# Designing an antibody Fv against the DNA mimic protein DMP19

## The starting interface

The starting design is an antibody Fv set against a largely helical face of a Bacteroidota protein containing the C-terminal domain of the DNA mimic DMP19.

Target: MGIFDLFKKKIEPKIAEKQIVEKEPYEKIMEIDERLNKISDYGNNLSTLNTSQQVVLIIENLEREINNGGFNLFYSNSSGNHAHITVEYLKKIGADKTAELVEKANLEWPNNNVPKDRTERQAILKKIEHKADQVWEDCGQLFYKYEDDIPYLLMKFVNANRTDFE

Starting Fv: VH: QVQLQESGPGLVKPSQTLSLTCTVSAYPIYDDGTWNWIRQHPGKGLEWIGYIYELGSTRYNPSLKSRVTISRDTSKNQFSLKLSSVTAADTAVYYCARDDPAPGEDSWGQGTTLTVSS VL: DIQMTQSPSSLSASVGDRVTITCRASQNIGYWLAWYQQKPGKVPKPLIYSVLLLQSGVPSRFSGSGSGTDFTLTISSLQPEDVATYFCHQHGPRKTTFGAGTKLELK

Structure prediction before any mutation:
């Protein structure tokens, strides 16, 4: 019995008790994220994931990096390969306030273009970091307020796409 | 397997600058993650000092920020800690550590004792 | 600044006892909490990451739970080799803080 089996049994619960949903999504999202990391060789091979699985992994990479070191770390690490699609995926789960923060952070990049190639991205990041640091710090501080309930929104997304997580 | 090893002088006089180096070996630095300094005072808990990531940006513990510099030398696969104006209160075991964004992949060095004494 | 409050600061228990150690964060830290074990004279060793996920090689008698600000490490049946100091560790938002530790001893 895998985590998806446990999750499938609970996928159809009534959404009436936010406190119960918050605890359950919190634990379930962590278990799903660990499985997706193993399947994708910790994100090194996204081709092993379907689109719904990529949504979860990419948003969790955003959360991990921002909490560890803010937008500077997010852009420097492999999570930055997906900076623009991260905005799209946040909107897809209804995390619109968080999507606005990532989009604002992306605007600091020349021509609103965060390079997918990490070597190119890091070279540009080194040049712009000094001027972008205040905007990225402000976006990070707003991110830490968690005005979007990302664990809940991710579980809602998983529930709507159950067959993609089997 | 990422391996980390601290090195430094062991003993430093008050008011001097403590300087420690962490050598990373057995595996090249992954681009993901942060490279941390952490210390443990005698008989006490752990205190995070700060980190550096690959591009050279740093974050420091606010209580230490005015005295701390963390730097790197990518050609030697090393990162370093400088703590200025030390006192006896800075006597501790100093650890370097990598915090990997992949779950469960954190690595620590063995630690090096630094004593501040006249 | 996020403060991590661990309790108890020390405890003694017998082999076979169920041991519970708690950690409270001064604000919501999501699920960015880990537990470390430090045996005397050794470096800290990760036990649990992401609140509840066991590090590879950690015995199943160790478990973690918690939500929001309140987190628990449980040892279901204490063994002699579990004598250690246990630390919780959080590394969001953009800070990394450890609890003061709980020293676990045999009766």
């Amino acid at each position: 019995m895998g985590i998806f089996d446990l999750f499938k049994k609970k996928i159809e619960p009534k959404i009436a008790e936010k406190q119960i949903v918050e605890k359950e999504p919190y634990e379930k999202i962590m278990e799903i994220d660990e499985r997706l990391n193993k399947i994708s060789d910790y994100g090194n091979n996204l081709s092993t994931l379907n689109t719904s699985q990529q949504v979860v992994l990419i948003i969790e990479n955003l959360e991990r990096e921002i909490n560890n070191g803010g937008f500077n770390l997010f852009y420097s690490n492999s999570s930055g390969n997906h900076a623009h699609i991260t905005v799209e995926y946040l909107k897809k789960i209804g995390a619109d306030k968080t999507a606005e923060l990532v989009e604002k952070a992306n605007l600091e990049w020349p021509n609103n273009n965060v390079p997918k190639d990490r070597t190119e991205r890091q070279a540009i990041l080194k040049k712009i970091e000094h001027k972008a640091d205040q905007v990225w710090e402000d976006c990070g501080q707003l991110f830490y307020k968690y005005e979007d309930d990302i664990p809940y929104l991710l579980m809602k997304f998983v529930n709507a796409n159950r067959t993609d997580f089997e | 397997q990422v391996q980390l090893q601290e090195s430094g002088p062991g003993l430093v006089k008050p008011s001097q600058t403590l300087s420690l180096t962490c050598t990373v070996s057995a595996y090249p630095i992954y681009d993901d993650g942060t490279w941390n300094w952490i210390r443990q005072h005698p008989g006490k808990g752990l205190e995070w000092i700060g980190y550096i990531y690959e591009l050279g940006s740093t974050r420091y513990n606010p209580s230490l920020k005015s005295r701390v510099t963390i730097s790197r030398d990518t050609s030697k696969n090393q990162f370093s800690l400088k703590l200025s104006s030390v006192t006896a209160a800075d006597t501790a075991v100093y650890y370097c550590a990598r915090d990997d964004p992949a779950p469960g992949e954190d690595s620590w060095g063995q630690g090096t004792t630094l004593t501040v004494s006249s | 600044d996020i403060q991590m409050t661990q309790s108890p600061s020390s405890l003694s228990a017998s082999v076979g006892d169920r041991v519970t150690i708690t950690c409270r964060a001064s604000q919501n830290i999501g699920y960015w909490l880990a537990w470390y074990q430090q045996k005397p004279g050794k470096v800290p060793k990760p036990l649990i990451y992401s609140v509840l996920l066991l590090q590879s090689g950690v015995p199943s008698r160790f478990s973690g739970s918690g939500s929001g600000t309140d987190f628990t490490l449980t040892i279901s049946s204490l063994q002699p080799e579990d004598v250690a100091t246990y630390f919780c560790h959080q590394h969001g938002p953009r800070k990394t803080t450890f609890g003061a530790g709980t020293k676990l001893e045999l009766k």

Numbering is sequential along each chain rather than by an antibody scheme. All structures and binding effects here are predicted by computation, not measured in the lab.

Heavy-chain CDR-H1 and CDR-H2 cover target Asn72 to Ser78 and Arg118 to Glu129, while CDR-H3 reaches target Tyr42. Light-chain CDR-L1 and CDR-L2 lie along target Tyr26 to Glu34 and Glu60 to Asn67, and CDR-L3 meets target Asn67 to Gly70, Glu137 and Tyr144. Each variant is built on the running best and compared with it.

## CDR-H2, CDR-L2 and CDR-L3

The first variant is heavy-chain Y53E/light-chain R94H. Tyr53 rests on target Asn72, Leu73 and Ser76 and hydrogen-bonds to Glu129. Arg94 lies along target Asn67, Gly69, Gly70 and Tyr144 and forms a salt bridge with Glu137. Carrying these swaps, the binder is predicted to interact far more weakly than the starting design. No reliable pose emerges, so new contacts cannot be described. Trading a ring for an acid beside target Glu129 is plausibly costly, though the histidine may also contribute.

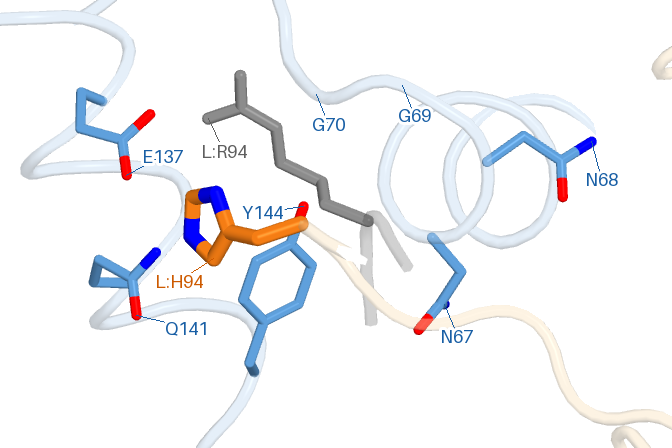
Light-chain R94H, laid onto the earlier pose near target Asn67, Glu137 and Tyr144, with the old side chain gray, the new one orange and target residues blue. Only one of the repeated predictions is pictured each time, with dashes for its possible hydrogen bonds; the text goes by what most predictions agree on, which may be fewer bonds.

In light-chain L53F/P93R, Leu53 starts against target Glu34 and Pro93 against target Tyr144. The computed result is much tighter binding, and this becomes the running best. Phe53 spreads across target Met30, Glu31 and Glu34. Arg93 keeps the contact with target Tyr144, hydrogen-bonds to its backbone, and uses its own backbone to bond to Asn67. Wider helix coverage and new hydrogen bonds could both help.

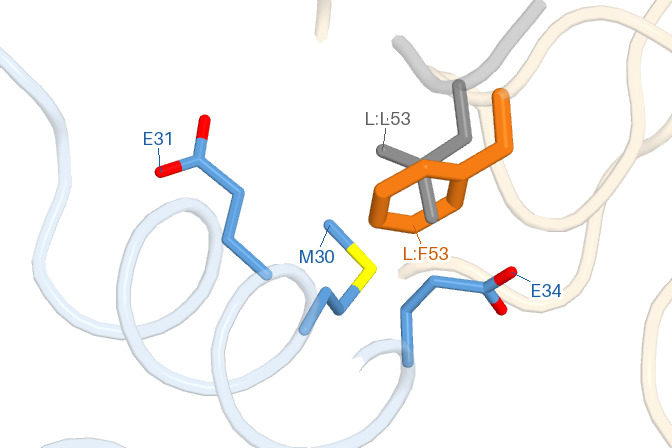
Light-chain L53F beside target Met30, Glu31 and Glu34.

Heavy-chain Y51F removes the hydroxyl from a tyrosine that now only grazes target Asn68 and Gly69, though it bonded to the Asn68 backbone in the starting design. The modeled complex suggests that this loosens binding. Phe51 just brushes target Asn68. The hydroxyl may suit this polar spot, but such faint contacts explain little.

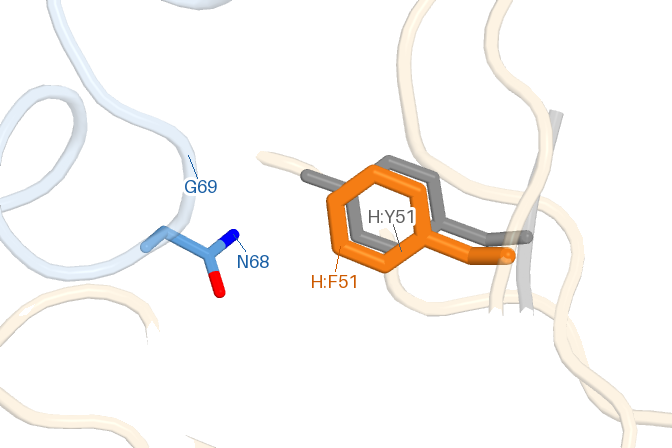
Heavy-chain Y51F beside target Asn68 and Gly69.

## CDR-H3, CDR-L1 and CDR-H2

Heavy-chain A102I/light-chain G30Q enlarges two small residues: Ala102 touches target Tyr42, and Gly30 has no lasting contact. Engagement with the target likely intensifies, and both swaps join the running best. Ile102 stays on target Tyr42, while Gln30 reaches target Tyr146. Heavy-chain Asp32 and Pro101 gain backbone hydrogen bonds to target Asn77 and Arg64 respectively, although heavy-chain Asp31 loses its salt bridge to target Arg118. Covering more of the two tyrosine rings may account for the gain.

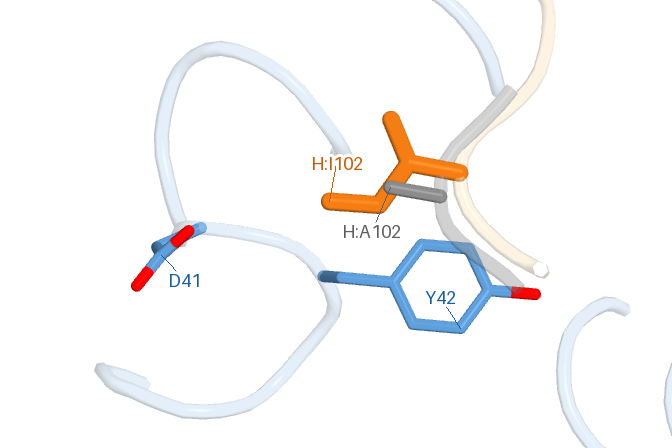
Heavy-chain A102I beside target Asp41 and Tyr42.

Next comes heavy-chain Y51H/P101G. Tyr51 here hydrogen-bonds to the target Asn68 backbone, and Pro101 bonds through its own backbone to target Arg64. The pair makes predicted binding far weaker. The pose shifts, His51 finds no stable partner, Gly101 hardly reaches target Arg64, and heavy-chain Asp32 leaves target Asn77. A shorter side chain at 51, a floppier CDR-H3, or both could be responsible.

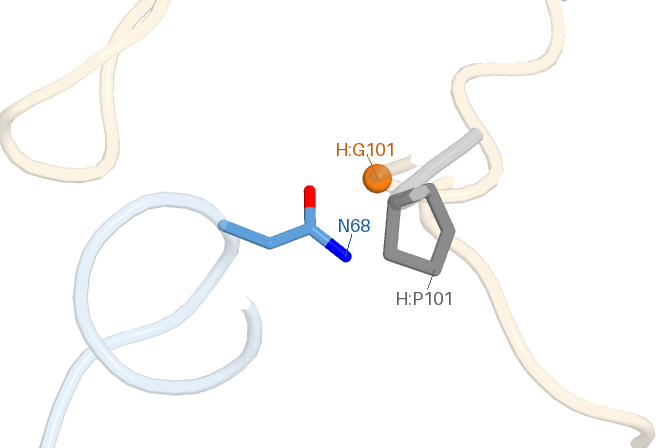
Heavy-chain P101G near target Asn68, with the old binder laid onto the new pose.

Heavy-chain S57A/light-chain Y31L removes two hydroxyls. Ser57 hydrogen-bonds to target Glu129, while Tyr31 sits on target Met30 and bonds to Glu60 and Glu63. The predicted effect is strongly detrimental. Ala57 only skims target Glu129, and Leu31 touches target Tyr26 and Met30 without bonding to the glutamates. The heavy-chain Pro101 bond to target Arg64 also goes. Leucine may be a poor substitute for a flat ring, although the swaps cannot be separated.

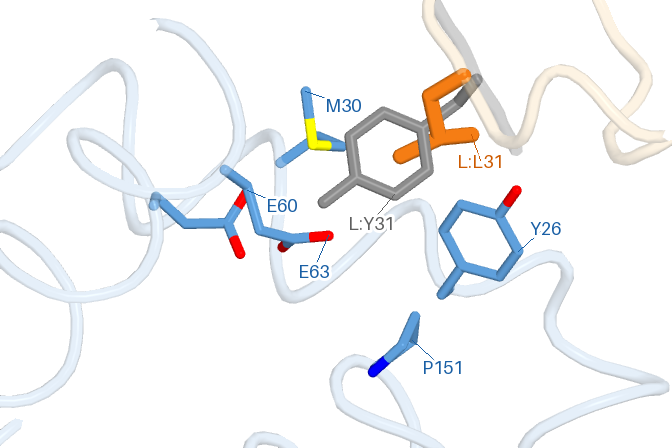
Light-chain Y31L among target Tyr26, Met30, Glu60 and Glu63.

Heavy-chain S57R/P101A changes the serine bonded to target Glu129 and the proline bonded to target Arg64. The modeled interaction roughly matches that of the running best, so neither swap is kept. Arg57 touches target Asn72 and forms salt bridges with Glu129 and Asp133, while Ala101 preserves the backbone bond. Salt bridges at the surface may barely repay the cost of shedding water and fixing a long side chain.

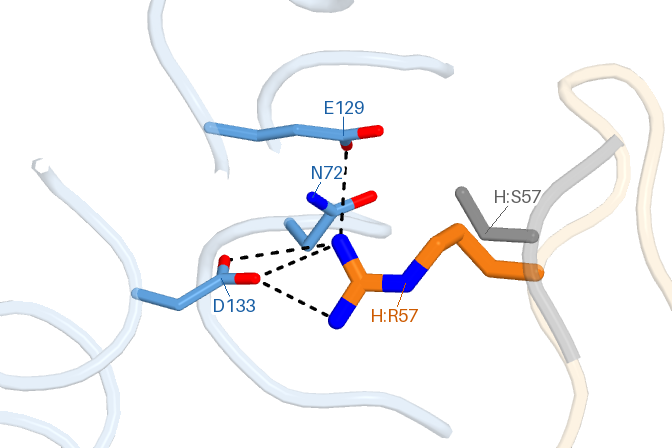
Heavy-chain S57R beside target Asn72, Glu129 and Asp133.

In heavy-chain D99E/light-chain Y31F, Asp99 starts at the fringe of target Asn68, and Tyr31 contacts target Met30, Glu60 and Glu63. Computed binding is essentially unaltered, and the running best stays. Glu99 makes no lasting contact, and Phe31 lies against target Tyr26 and Met30. The hydrogen bonds from position 31 disappear, as does the one between heavy-chain Ser57 and target Glu129. The leucine variant lost these too, so the ring at 31 probably matters more than these bonds.

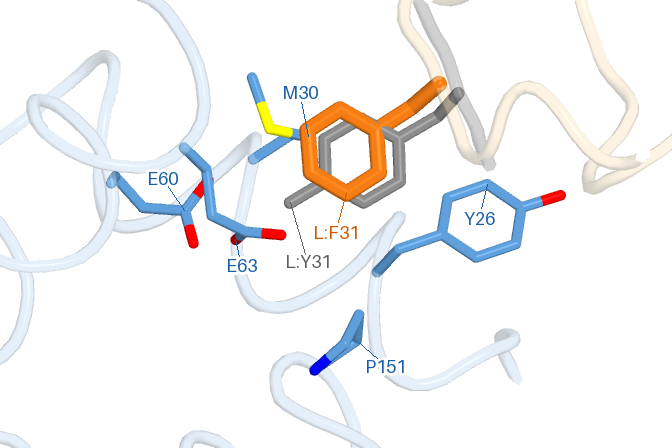
Light-chain Y31F among target Tyr26, Met30, Glu60 and Glu63.

Heavy-chain L55V shortens a side chain lying on target Gln122, Leu125 and Lys126. The model suggests little change in binding, and leucine stays. Val55 keeps target Gln122 and Leu125 but misses Lys126, so a smaller hydrophobic group seems sufficient. Heavy-chain Tyr51 also loses its bond to target Asn68, which suggests that this bond alone does not explain the value of that tyrosine.

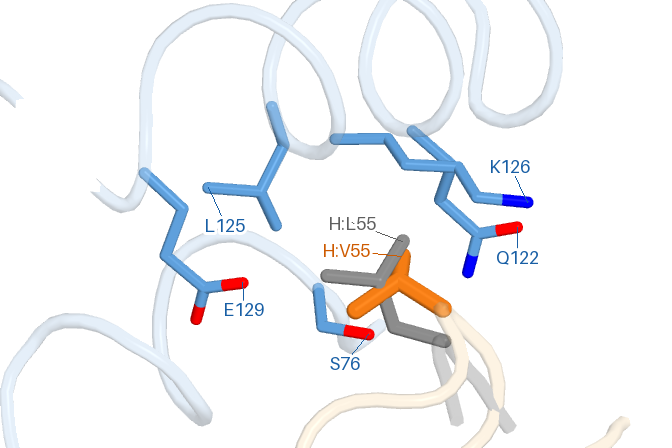
Heavy-chain L55V beside target Gln122, Leu125 and Lys126.

## The light-chain loops and neighboring framework

Light-chain Y49P/S50R replaces a framework tyrosine that hydrogen-bonds to target Glu34 and a serine just within reach of target Met30. Engagement likely remains steady, and the pair is not adopted. Pro49 makes no regular contact, while Arg50 leans on target Met30 but brings its positive charge close to Arg64. The added packing may offset the lost bond and the repulsion.

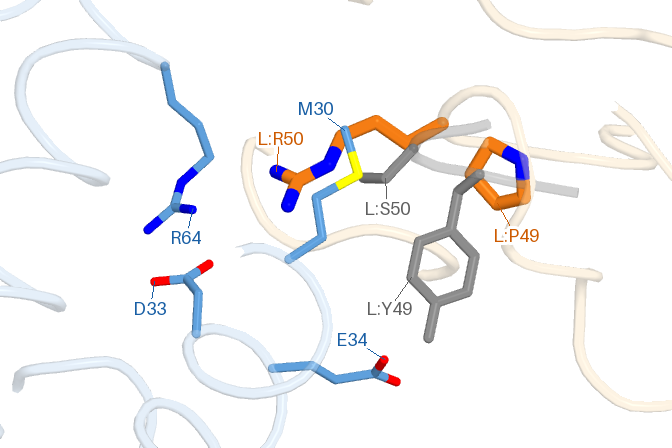
Light-chain Y49P/S50R near target Met30, Glu34 and Arg64.

In light-chain F53I/G92E, Phe53 begins across target Met30, Glu31 and Glu34, and Gly92 at the edge of target Asn67. These swaps make predicted binding weaker. Ile53 touches the same residues, and Glu92 settles against target Asn67 with a backbone-to-backbone bond. Farther away, heavy-chain Glu54 loses its salt bridge to target Arg118, and heavy-chain Asp32 its backbone bond to target Asn77. Isoleucine may cover the helix less well, or the added acid may be unwelcome on this acidic target.

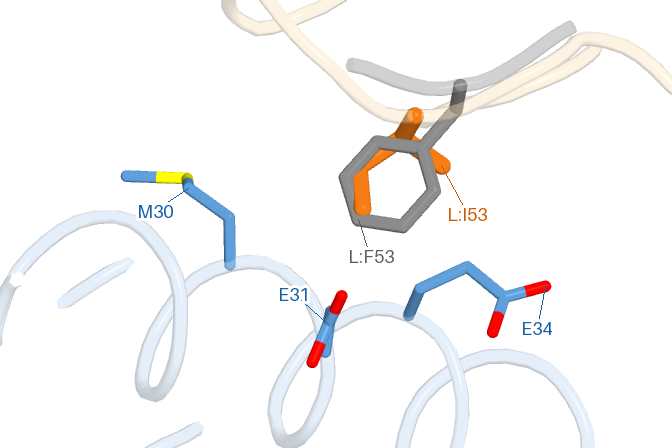
Light-chain F53I beside target Met30, Glu31 and Glu34.

Light-chain Q30R/R94G adds one arginine and removes another. Gln30 touches target Tyr146, while Arg94 contacts target Asn67, Gly69, Gly70, Asn72 and Tyr144 and pairs with Glu137. The computed effect is about neutral, leaving the running best in place. Arg30 forms salt bridges with target Glu63 and Asp149 and lies against Tyr146 and Pro151. Gly94 bonds through its backbone to target Asn67 and Tyr144, and heavy-chain Arg59 picks up target Gly69. These gains may compensate for the missing side chain, so Arg94 appears replaceable in this setting.

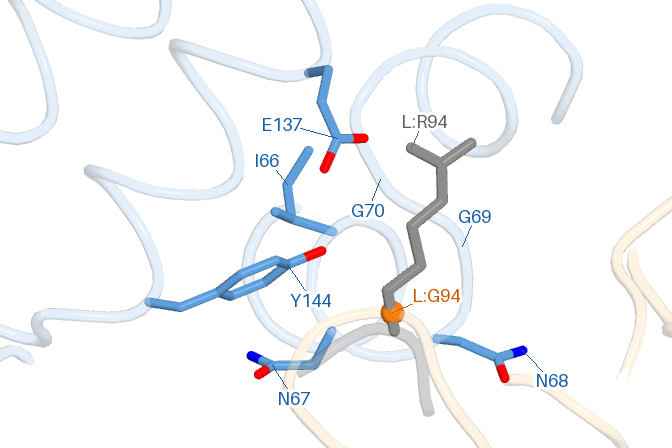
Light-chain R94G near target Asn67, Gly69, Glu137 and Tyr144.

## CDR-H3 and the tyrosine contacts

Heavy-chain I102R/light-chain Y49N alters the isoleucine on target Tyr42 and the tyrosine bonded to target Glu34. With these swaps, the modeled interaction is weaker than that of the running best. Arg102 still touches target Tyr42, but Asn49 has no consistent partner. Tyr49 was lost without a net cost in Y49P/S50R, so a poorer fit of arginine at 102 is plausible, though Arg50 may have masked a cost in that earlier variant.

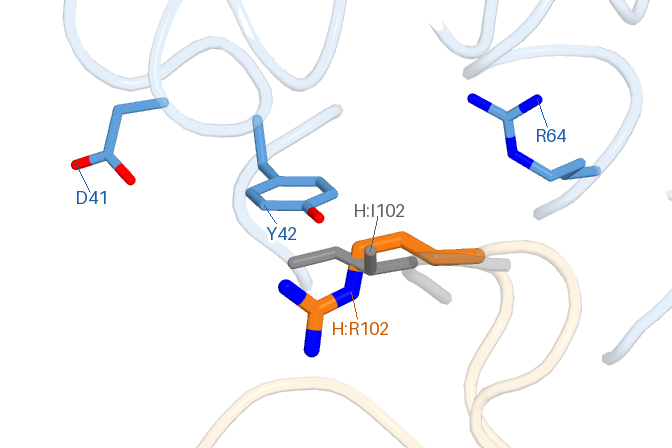
Heavy-chain I102R near target Asp41, Tyr42 and Arg64.

Heavy-chain P101G/light-chain Y31I revisits the proline bonded to target Arg64 and the tyrosine on target Met30, Glu60 and Glu63. The computation gives much weaker binding. Gly101 keeps its backbone bond, and Ile31 touches target Tyr26 and Met30. Light-chain Arg93 and heavy-chain Tyr51 lose their bonds to the target backbone. The result fits a preference for a ring at 31, but glycine at 101 has also appeared in an earlier large predicted loss.

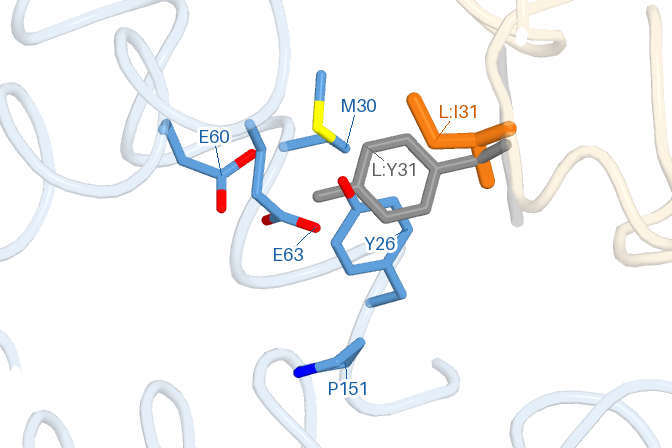
Light-chain Y31I among target Tyr26, Met30, Glu60 and Glu63.

In heavy-chain Y53G/light-chain Q30F, Tyr53 starts on target Leu73 and Ser76, and Gln30 on target Tyr146. The model suggests that the pair greatly loosens binding. Phe30 covers target Tyr146 and Pro151, but Gly53 makes no stable contact, and heavy-chain Tyr51, Leu55 and Ser57 each lose an interaction. The Tyr53 ring probably helps seat the whole of CDR-H2, although neither swap is tested alone.

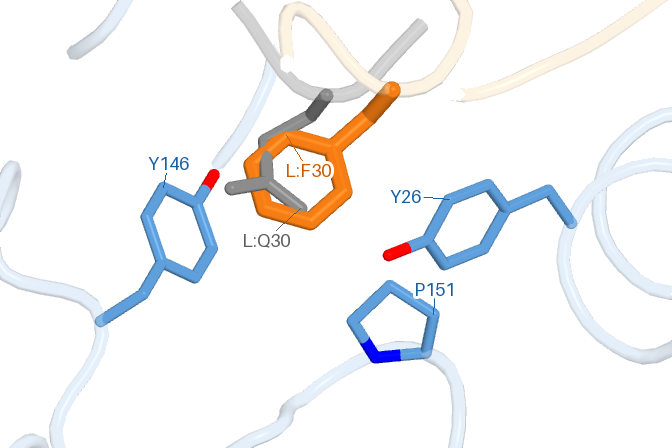
Light-chain Q30F near target Tyr26, Tyr146 and Pro151.

Heavy-chain S57L/light-chain Y31E replaces the serine bonded to target Glu129 and the tyrosine that spans target Met30, Glu60 and Glu63. Engagement likely fades sharply. Leu57 rests against target Glu129 without a hydrogen bond, and Glu31 keeps target Met30 but sits close to the like charge of Glu60. Losing the ring and adding repulsion could explain the drop, with a possible further cost from leucine beside an acid.

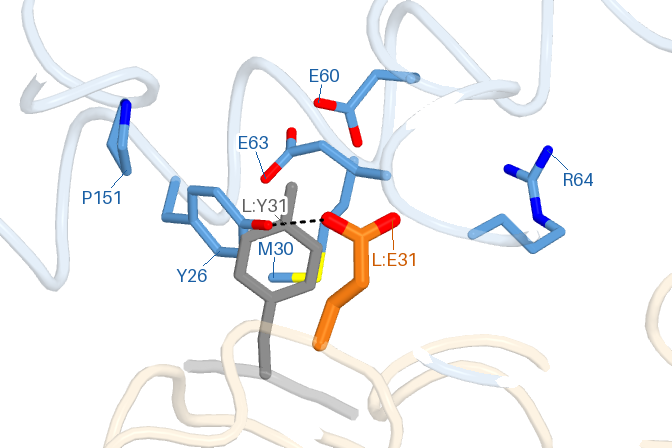
Light-chain Y31E near target Met30, Glu60 and Glu63.

Heavy-chain P103K changes a CDR-H3 proline that now lies against target Arg64. The swap makes predicted binding stronger and is carried forward. Lys103 rests on target Tyr42, while heavy-chain Pro101 and Ile102 close against target Arg64, although Pro101 gives up its hydrogen bond. Light-chain His91 gains contact with target Asn68, and heavy-chain Thr34 leaves target Leu73. Lysine forms no salt bridge, so the benefit may come from a reseated loop and from positive charge near an acidic target.

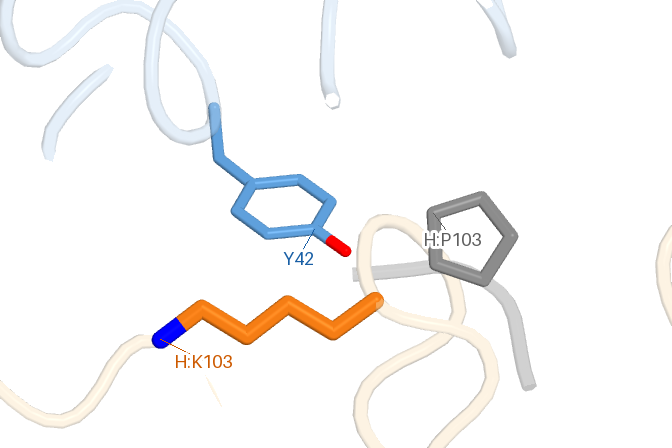
Heavy-chain P103K beside target Tyr42, with the old binder laid onto the new pose.

## The resulting complex

The best design overall carries heavy-chain A102I/P103K and light-chain G30Q/L53F/P93R. It is predicted to bind far better than the starting design, with a confidently modeled interface.

Final Fv: VH: QVQLQESGPGLVKPSQTLSLTCTVSAYPIYDDGTWNWIRQHPGKGLEWIGYIYELGSTRYNPSLKSRVTISRDTSKNQFSLKLSSVTAADTAVYYCARDDPIKGEDSWGQGTTLTVSS VL: DIQMTQSPSSLSASVGDRVTITCRASQNIQYWLAWYQQKPGKVPKPLIYSVLFLQSGVPSRFSGSGSGTDFTLTISSLQPEDVATYFCHQHGRRKTTFGAGTKLELK

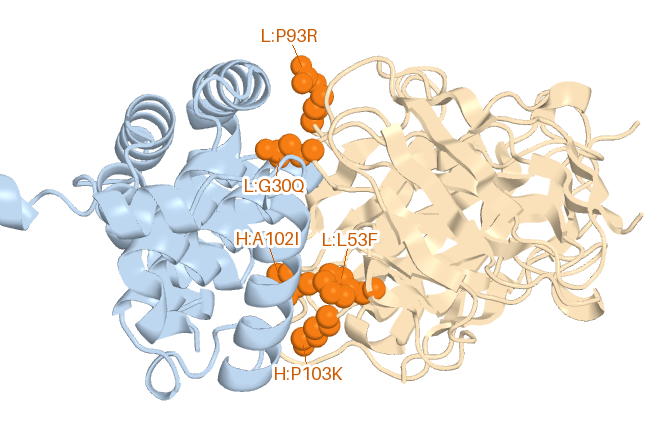
The whole final complex, with the target pale blue, the binder pale orange and side chains that differ from the start as orange spheres.

## What the target wants

The predictions favor aromatic rings at several points: light-chain 31 over target Tyr26 and Met30, light-chain Phe53 along target Met30 to Glu34, heavy-chain Tyr53 on target Leu73 and Ser76, and heavy-chain Tyr51 beside target Asn68. They also favor longer side chains against the target's tyrosines, with heavy-chain Ile102 and Lys103 on Tyr42, light-chain Arg93 on Tyr144 and light-chain Gln30 on Tyr146. Among these positions, only heavy-chain 51 and 103 are isolated by single swaps.

Heavy-chain Asp32 and Glu54 pair with target Arg118, and light-chain Trp32 covers target Glu63, Arg64 and Asn67, but none is varied. Heavy-chain 55 accepts leucine or valine, and heavy-chain 57 accepts serine or arginine facing target Glu129. Variants that add salt bridges bring no net predicted gain.

The predictions argue against non-aromatic residues at light-chain 31, losing the ring at heavy-chain 53, removing the hydroxyl at heavy-chain 51, glycine at heavy-chain 101, and new acids beside target Glu60 or Glu129.